Substitutions in a minibinder against glucosamine/galactosamine-6-phosphate isomerase

The surface covered by the binder joins the two ends of the target chain: an N-terminal strand, with its flanking loops, and helices near the C-terminus. The target is glucosamine/galactosamine-6-phosphate isomerase from Bacillota. The 79-residue binder pairs its third strand with the target's strand and rests its first helix alongside.

Target sequence: MNGLNLTVSADYEAMSDAATALVIEKFKQAPTGLYCFAGGDTPVGTLRRLVAAHKSGEINLQKAYFVELDEWVGLDGADEGSCLYYLEKELFGPAQIDASHYHYFNAKSADLEGECQAADKFIEGHGGLALILLGVGVNGHLGFNEPGVSFENYAHIIDLDSTTQSVGQKYFTQEVDRTKGITLGVKHILEAKTAVLVANGEKKTAAIAHLLEEKVTNDWPVTVLRNHNSAFIFVDQNALL

Starting binder: MTKEERRREGLRRQLAVLARLARRYPEIDEEVLRALERALRRVYELFGDNTKYARVVEFPFFSIELTDLNITVTPKPKN

The predicted pose of the binder on its target:
Amino acid sequence: MNGLNLTVSADYEAMSDAATALVIEKFKQAPTGLYCFAGGDTPVGTLRRLVAAHKSGEINLQKAYFVELDEWVGLDGADEGSCLYYLEKELFGPAQIDASHYHYFNAKSADLEGECQAADKFIEGHGGLALILLGVGVNGHLGFNEPGVSFENYAHIIDLDSTTQSVGQKYFTQEVDRTKGITLGVKHILEAKTAVLVANGEKKTAAIAHLLEEKVTNDWPVTVLRNHNSAFIFVDQNALL
Amino acid sequence: MTKEERRREGLRRQLAVLARLARRYPEIDEEVLRALERALRRVYELFGDNTKYARVVEFPFFSIELTDLNITVTPKPKN
């Protein structure tokens, strides 16, 4: 029996429309809640639609709180290609989110364990995540929760898969050391009141195929979403081939 | 590609997706699948009239909503 909420859309735009409609519905139920929105090529269509809904007055993102999902160790928001750089460009800037309303990793810190603890405490202080919006890696990772990760982790530092390192290089204008990441853990994902996954294109078919099987395995971290009580999966047709 | 050819290609792709999804749900036997396919073809006919249509098919453990752009599977609570 397949217990997942699944939407298969005709194309990327239809997928982003459908995902946005779900997120807006949940946001209206927790308008001052804590949200974690992934950046990247797949979620950007949803993020831009949420910002448009904010600008039209349908929702007010400025009353909500946000926490960064993940970051490349050694980078910050001044580094083009960093996760924070894209969140500021696509969400925090255009929606004019006050700095007191979002938390991010200082991934240049000499005390990265302290940064993990700070993120965990921030989430606990808000009563947990109201919603997490995720993309998925071609290797099935969620955030930087790479294959083999413990599903018991909260925020942690992790060695990045060679595939993740290779894909990430495309976003940087200079060579950057990207062997490590800092990320919210699978426990944060599972404890979020709602988890939303967006995935498009043929490169995601293996990850989505494993998610749609009944086996949960940390060889494919995306499969953990089958254990979530309120997970919503949005894919285009090409991700299901 | 003409507008009609584009609609036909879109429908063909959605029918293939529906068939693939149906293989994961044993409650969708061949007769039920053909009924879902007829419903989806009707959605595509009515979409050409500039009206939005959705068809919901209910099963004991899930429902399927069919539109011209989306196929949505929603699980139901177990008894």
């Amino acid at each position: 029996m397949n217990g997942l909420n699944l939407t298969v859309s005709a194309d990327y735009e239809a997928m982003s429309d459908a995902a946005t409609a779900l997120v807006i519905e949940k946001f209206k139920q927790a308008p001052t809640g804590l949200y974690c929105f992934a950046g990247g090529d797949t979620p950007v269509g949803t993020l831009r639609r949420l910002v448009a809904a904010h600008k039209s007055g349908e929702i007010n993102l400025q009353k909500a709180y946000f926490v960064e999902l993940d970051e490349w160790v050694g980078l910050d928001g001044a580094d083009e290609g960093s996760c924070l750089y894209y969140l500021e460009k696509e969400l925090f800037g255009p929606a004019q989110i006050d700095a007191s309303h979002y938390h991010y990793f200082n991934a240049k810190s000499a005390d990265l364990e302290g940064e993990c603890q700070a993120a965990d405490k921030f989430i606990e202080g808000h009563g947990g995540l109201a919603l997490i919006l995720l993309g998925v890696g071609v290797n099935g990772h969620l955030g930087f929760n790479e294959p083999g990760v413990s599903f018991e982790n909260y925020a942690h530092i992790i060695d990045l898969d060679s595939t993740t390192q290779s894909v990430g290089q495309k976003y940087f204008t200079q060579e950057v050391d990207r062997t490590k990441g800092i990320t919210l853990g699978v426990k944060h994902i599972l404890e979020a009141k709602t988890a939303v996954l967006v995935a498009n294109g043929e490169k995601k078919t293996a990850a989505i195929a494993h998610l749609l099987e009944e086996k949960v395995t940390n060889d494919w971290p995306v499969t953990v979403l089958r254990n979530h009580n309120s997970a919503f999966i949005f894919v285009d047709q090409n991700a299901l081939l | 590609m003409t507008k009609e050819e584009r609609r036909r290609e879109g429908l063909r792709r959605q029918l293939a997706v529906l068939a693939r999804l149906a293989r994961r749900y044993p409650e969708i036997d061949e007769e039920v699948l053909r009924a879902l396919e007829r419903a989806l073809r009707r959605v595509y006919e009515l979409f050409g009239d500039n009206t939005k249509y959705a068809r919901v098919v209910e099963f004991p453990f899930f429902s399927i909503e069919l539109t011209d752009l989306n196929i949505t599977v929603t699980p139901k609570p177990k008894n």

All structures and binding outcomes here come from computation, and none has been measured. Each variant makes substitutions in the running best, initially the starting binder, and is compared with it.

1. How does F61S look for binding? Prediction: promising, as binding improves. In a binder loop, Phe61 lies against target Met1, whereas serine makes no lasting contact. Elsewhere, binder Arg13 gains a hydrogen bond to target Gln237, and binder Val17 reaches target Leu241. Removing the ring may let the first helix settle more closely. F61S is carried forward.

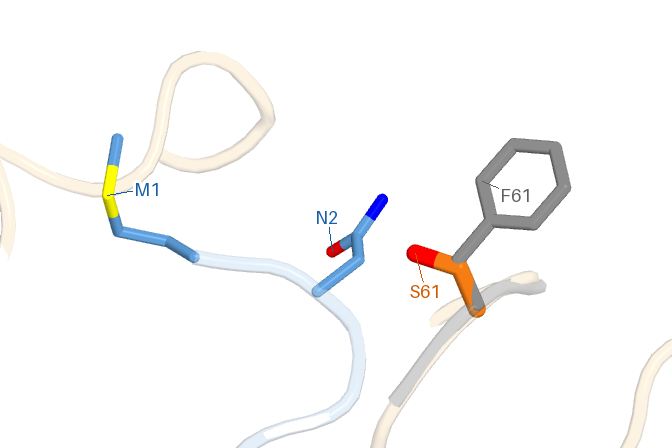
F61S with target Met1 and Asn2; close-ups show the old side chain in gray, the new in orange and target residues in blue. Only one of the repeated predictions is pictured each time, with dashes for its possible hydrogen bonds; the description keeps to bonds found in a majority of the models.

2. Would we expect the P75H variant to bind less well than the running best? Prediction: no, binding is comparable. Like proline, histidine in the third strand touches target Gly3 and Leu4, but packing against target Asn5 gives way to a backbone hydrogen bond. The trade appears even, and Pro75 stays.

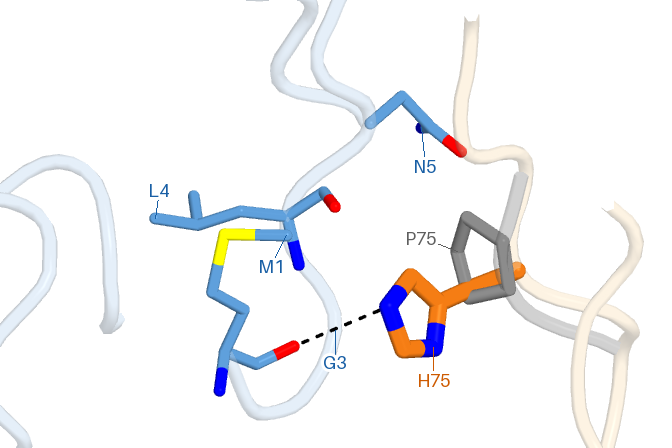
P75H with target Met1, Gly3, Leu4 and Asn5.

3. Can you tell me whether Q14H/S61Y makes the binder less sticky toward the target? Prediction: yes, less sticky. Binder His14 keeps glutamine's hydrogen bond to target Gln237 and adds packing there, while binder Tyr61, like serine, finds no steady partner. These contacts do not explain the decline, and neither substitution is kept.

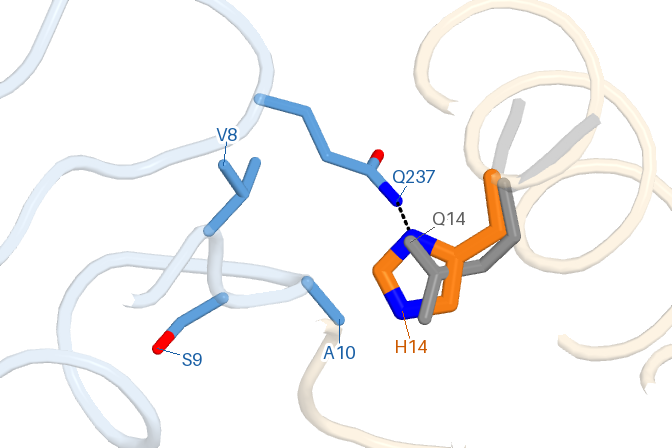
Q14H with target Val8, Ser9, Ala10 and Gln237.

4. In the model, does R13L/I71W tighten or loosen the complex? Prediction: it loosens it greatly. Binder Arg13 hydrogen-bonds to target Gln237 and Asn238; leucine cannot, and touches target Ala10 instead. Binder Trp71 keeps the backbone bond to target Val8, but the first helix loses further contacts with target Gln237, Leu240 and Leu241. Lost polar bonds, tryptophan's bulk or both could be responsible.

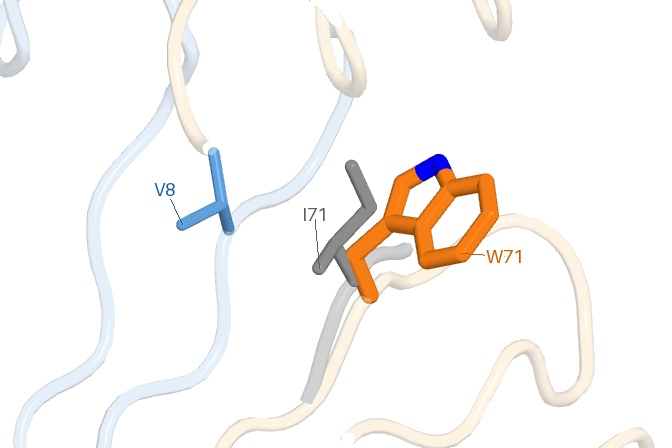
I71W with target Val8.

5. How does binding look with N70T? Prediction: poor, as it deteriorates. In the third strand, Asn70 rests on target Thr7 and hydrogen-bonds to target Ser9. Threonine touches both but forms no such bond, perhaps because its hydroxyl has less reach. Binder Arg13 also loses its bond to target Gln237. Asn70 stays.

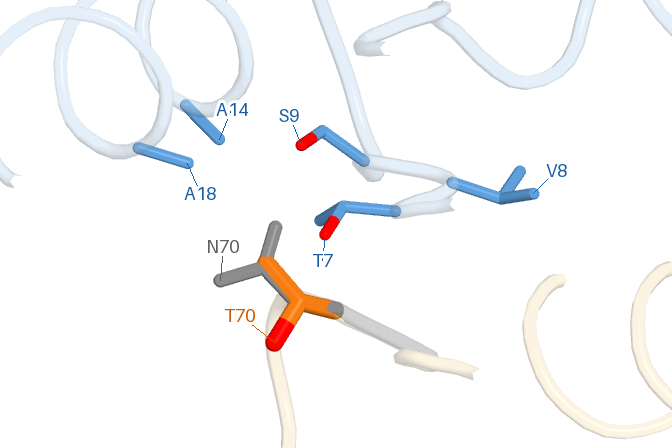
N70T with target Thr7, Val8, Ser9, Ala14 and Ala18.

6. Should we anticipate weaker binding from Y25D/V73E? Prediction: yes, far weaker. Beforehand, binder loop residue Tyr25 grazes target Leu6, and binder Val73 pairs with that leucine's backbone. The variant cannot be placed reliably, so its contacts are unknown. Negative charge near a nonpolar side chain may be costly, but neither substitution can be singled out.

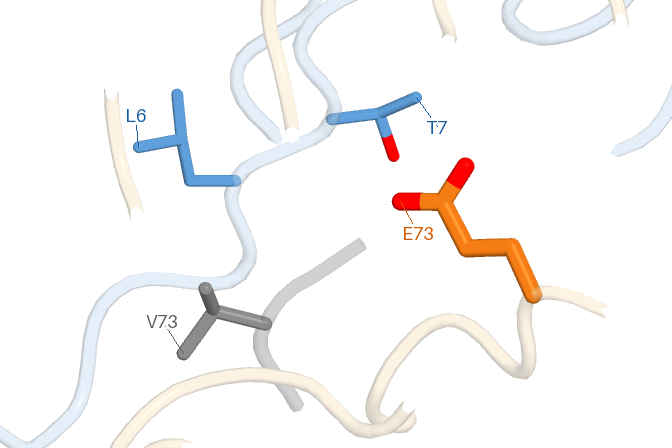
V73E, overlaid on the earlier design's pose, with target Leu6 and Thr7.

7. Tell me, if you can: does R24I leave the binder less sticky? Prediction: no, it becomes stickier. On the first helix, Arg24 contacts target Leu212, while isoleucine meets both Leu212 and Glu213. Binder Arg20 gains a salt bridge to that glutamate and binder Phe62 reaches target Met1, although binder Leu21 leaves target Leu240. A compact nonpolar residue plausibly fits better and lets Arg20 supply the charge. R24I is carried forward.

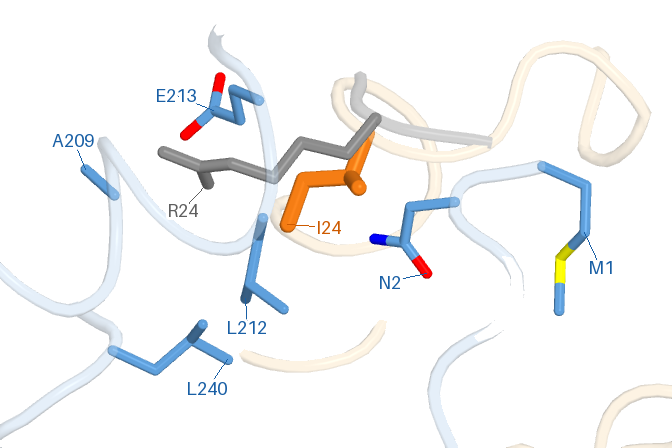
R24I with target residues including Ala209, Leu212, Glu213 and Leu240.

8. Does R20V/T72M tighten or loosen the modelled complex? Prediction: it loosens it. Binder Val20 still touches target Leu240, but lacks arginine's bond to that residue's backbone and its salt bridge to target Glu213. Binder Met72 replaces threonine's hydrogen bond to target Thr7 with simple packing. Both substitutions remove polar interactions, so either could account for the loss.

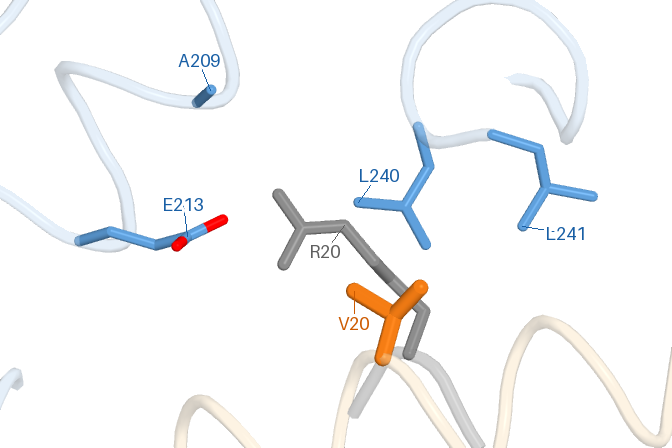
R20V with target Ala209, Glu213, Leu240 and Leu241.

9. What is the outlook for V17S/Y25G? Prediction: very poor, as binding deteriorates sharply. Binder Val17 nestles among target Val8, Gln237 and Leu241, whereas serine only skims this patch. Binder Tyr25 lies against target Met1 and Asn2, while glycine scarcely reaches Met1. The binder's Arg20 salt bridge also disappears. Shrinking both side chains probably leaves the interface underpacked.

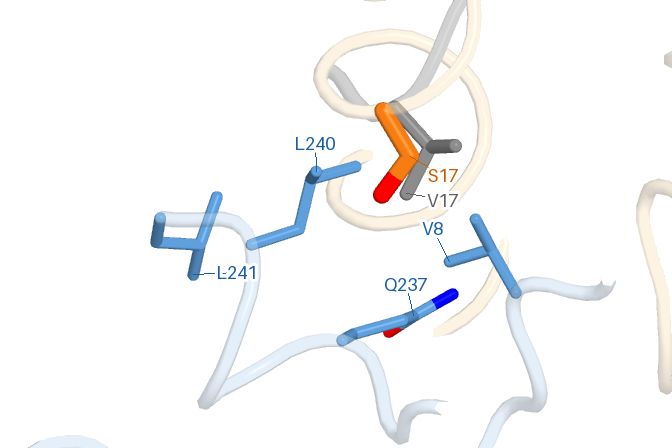
V17S with target Val8, Gln237, Leu240 and Leu241.

10. Would you expect I71S to bind less well than the running best? Prediction: yes, much less well. The backbone bond to target Val8 survives, yet binder Arg13 loses its bonds to target Gln237 and Asn238, and binder Ala16 parts from target Leu241. This suggests that a sizeable side chain on the strand helps hold the first helix in position.

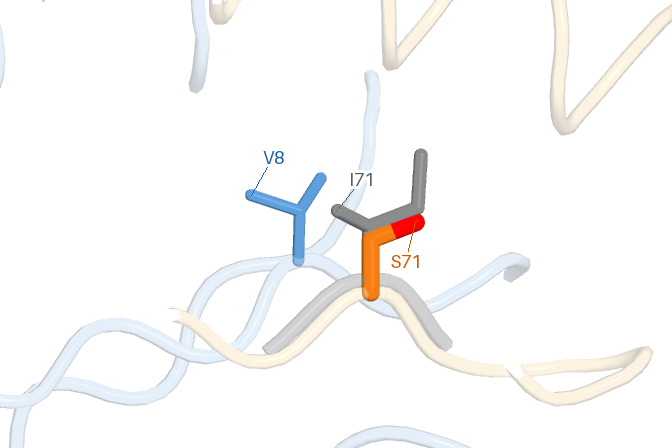
I71S with target Val8.

11. Can you say whether V17L/T72S makes the binder less sticky? Prediction: yes, far less sticky. Binder Ser72 preserves the hydrogen bond to target Thr7. Binder Leu17 keeps target Val8 and Gln237 but loses Leu241, and binder Arg13 again gives up its bonds to target Gln237 and Asn238. The longer leucine may displace the helix, though serine could contribute too.

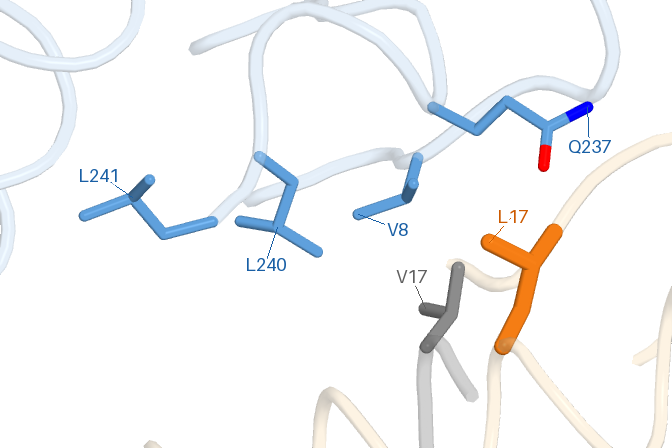
V17L with target Val8, Gln237, Leu240 and Leu241.

12. Is the computed complex tighter or looser with V73I? Prediction: neither, it is essentially unchanged. Isoleucine, like valine, is branched and suits a strand, and the backbone bond to target Leu6 persists. Binder Leu21 regains target Leu240 and binder Tyr25 hydrogen-bonds to target Asn2, without evident benefit. Val73 stays.

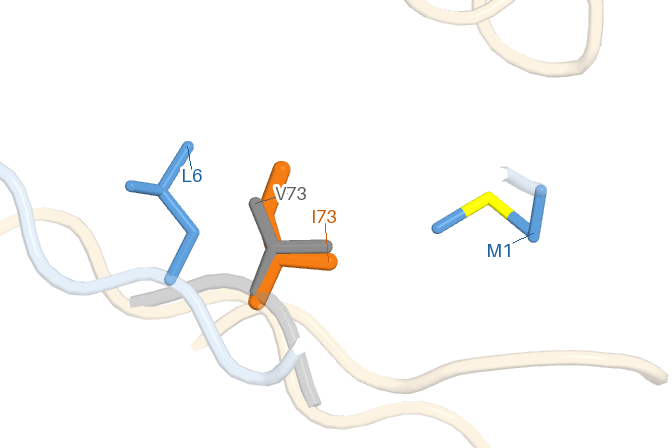
V73I with target Met1 and Leu6.

13. How does I71Y look for binding? Prediction: unremarkable, with binding about the same. The backbone bond to target Val8 remains, and only binder Phe62's contact with target Met1 goes. Tyrosine presumably supplies the bulk that serine lacks. Ile71 stays.

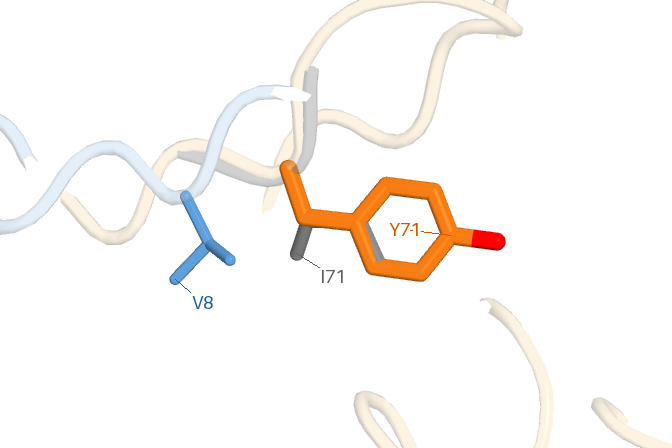
I71Y with target Val8.

14. Would one anticipate weaker binding with R13I/R20V? Prediction: yes, weaker. Binder Ile13 and Val20 still touch target Gln237 and Leu240, respectively, but the arginines' hydrogen bonds and the salt bridge to target Glu213 are gone. Packing alone seems an inadequate replacement, though each substitution's share is unknown.

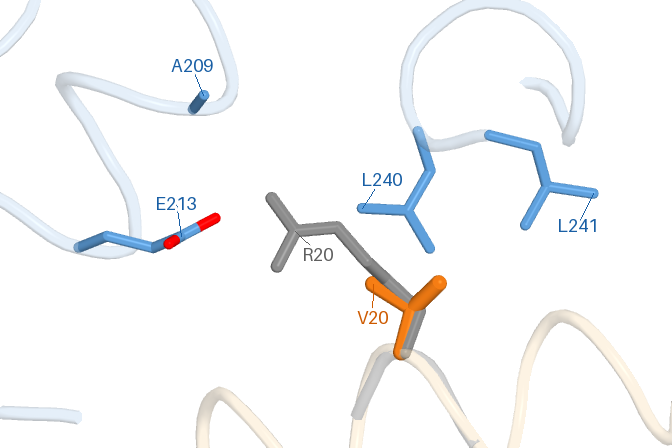
R20V with target Ala209, Glu213, Leu240 and Leu241.

15. Please tell me: with V32G/D68L, does the binder become less sticky? Prediction: no, stickier. Neither binder position 32, in the second helix, nor 68, in a loop, holds a contact with the target before or after, and binder Phe62 loses target Met1. The contacts leave this gain unexplained. Both substitutions are carried forward.

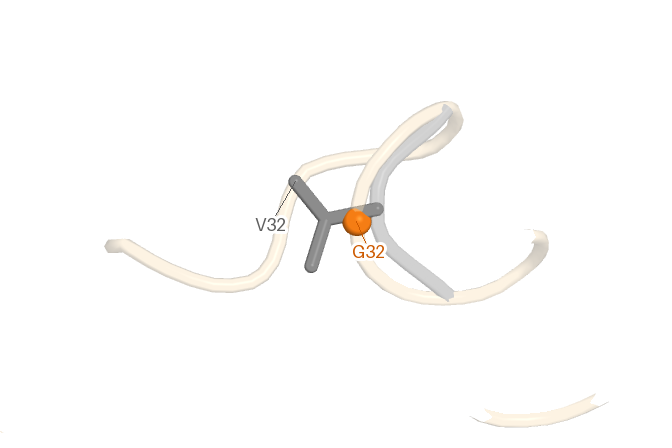
V32G, with no target residue near enough to draw.

The overall best combines R24I/V32G/F61S/D68L. It is predicted to bind far better than the start, with a confidently modelled interface.

Final binder: MTKEERRREGLRRQLAVLARLARIYPEIDEEGLRALERALRRVYELFGDNTKYARVVEFPSFSIELTLLNITVTPKPKN

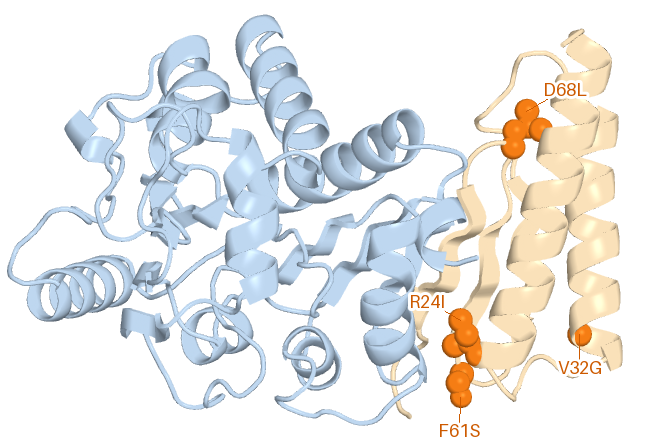
The final complex, with the target pale blue, the binder pale orange and side chains that differ from the start as orange spheres.

What, then, does this target want? The predictions favor backbone pairing of binder Leu69, Ile71 and Val73 with target Ala10, Val8 and Leu6, supported by hydrogen bonds from binder Asn70 and Thr72 to target Ser9 and Thr7. Binder position 71 appears to need bulk, with isoleucine or tyrosine serving, while 73 accepts valine or isoleucine and 75 proline or histidine.

On the binder's first helix, they favor Arg13 and Gln14 bonding to target Gln237, Arg20 pairing with target Glu213, and compact nonpolar residues at 17 and 24. Elsewhere in the binder, they prefer serine to phenylalanine at 61, and Gly32 with Leu68 as a pair. They argue against serine at 71 and threonine at 70. Less certainly, since these changes come in pairs, they disfavor nonpolar replacements at 13 and 20, resizing Val17, and acidic residues at 25 and 73.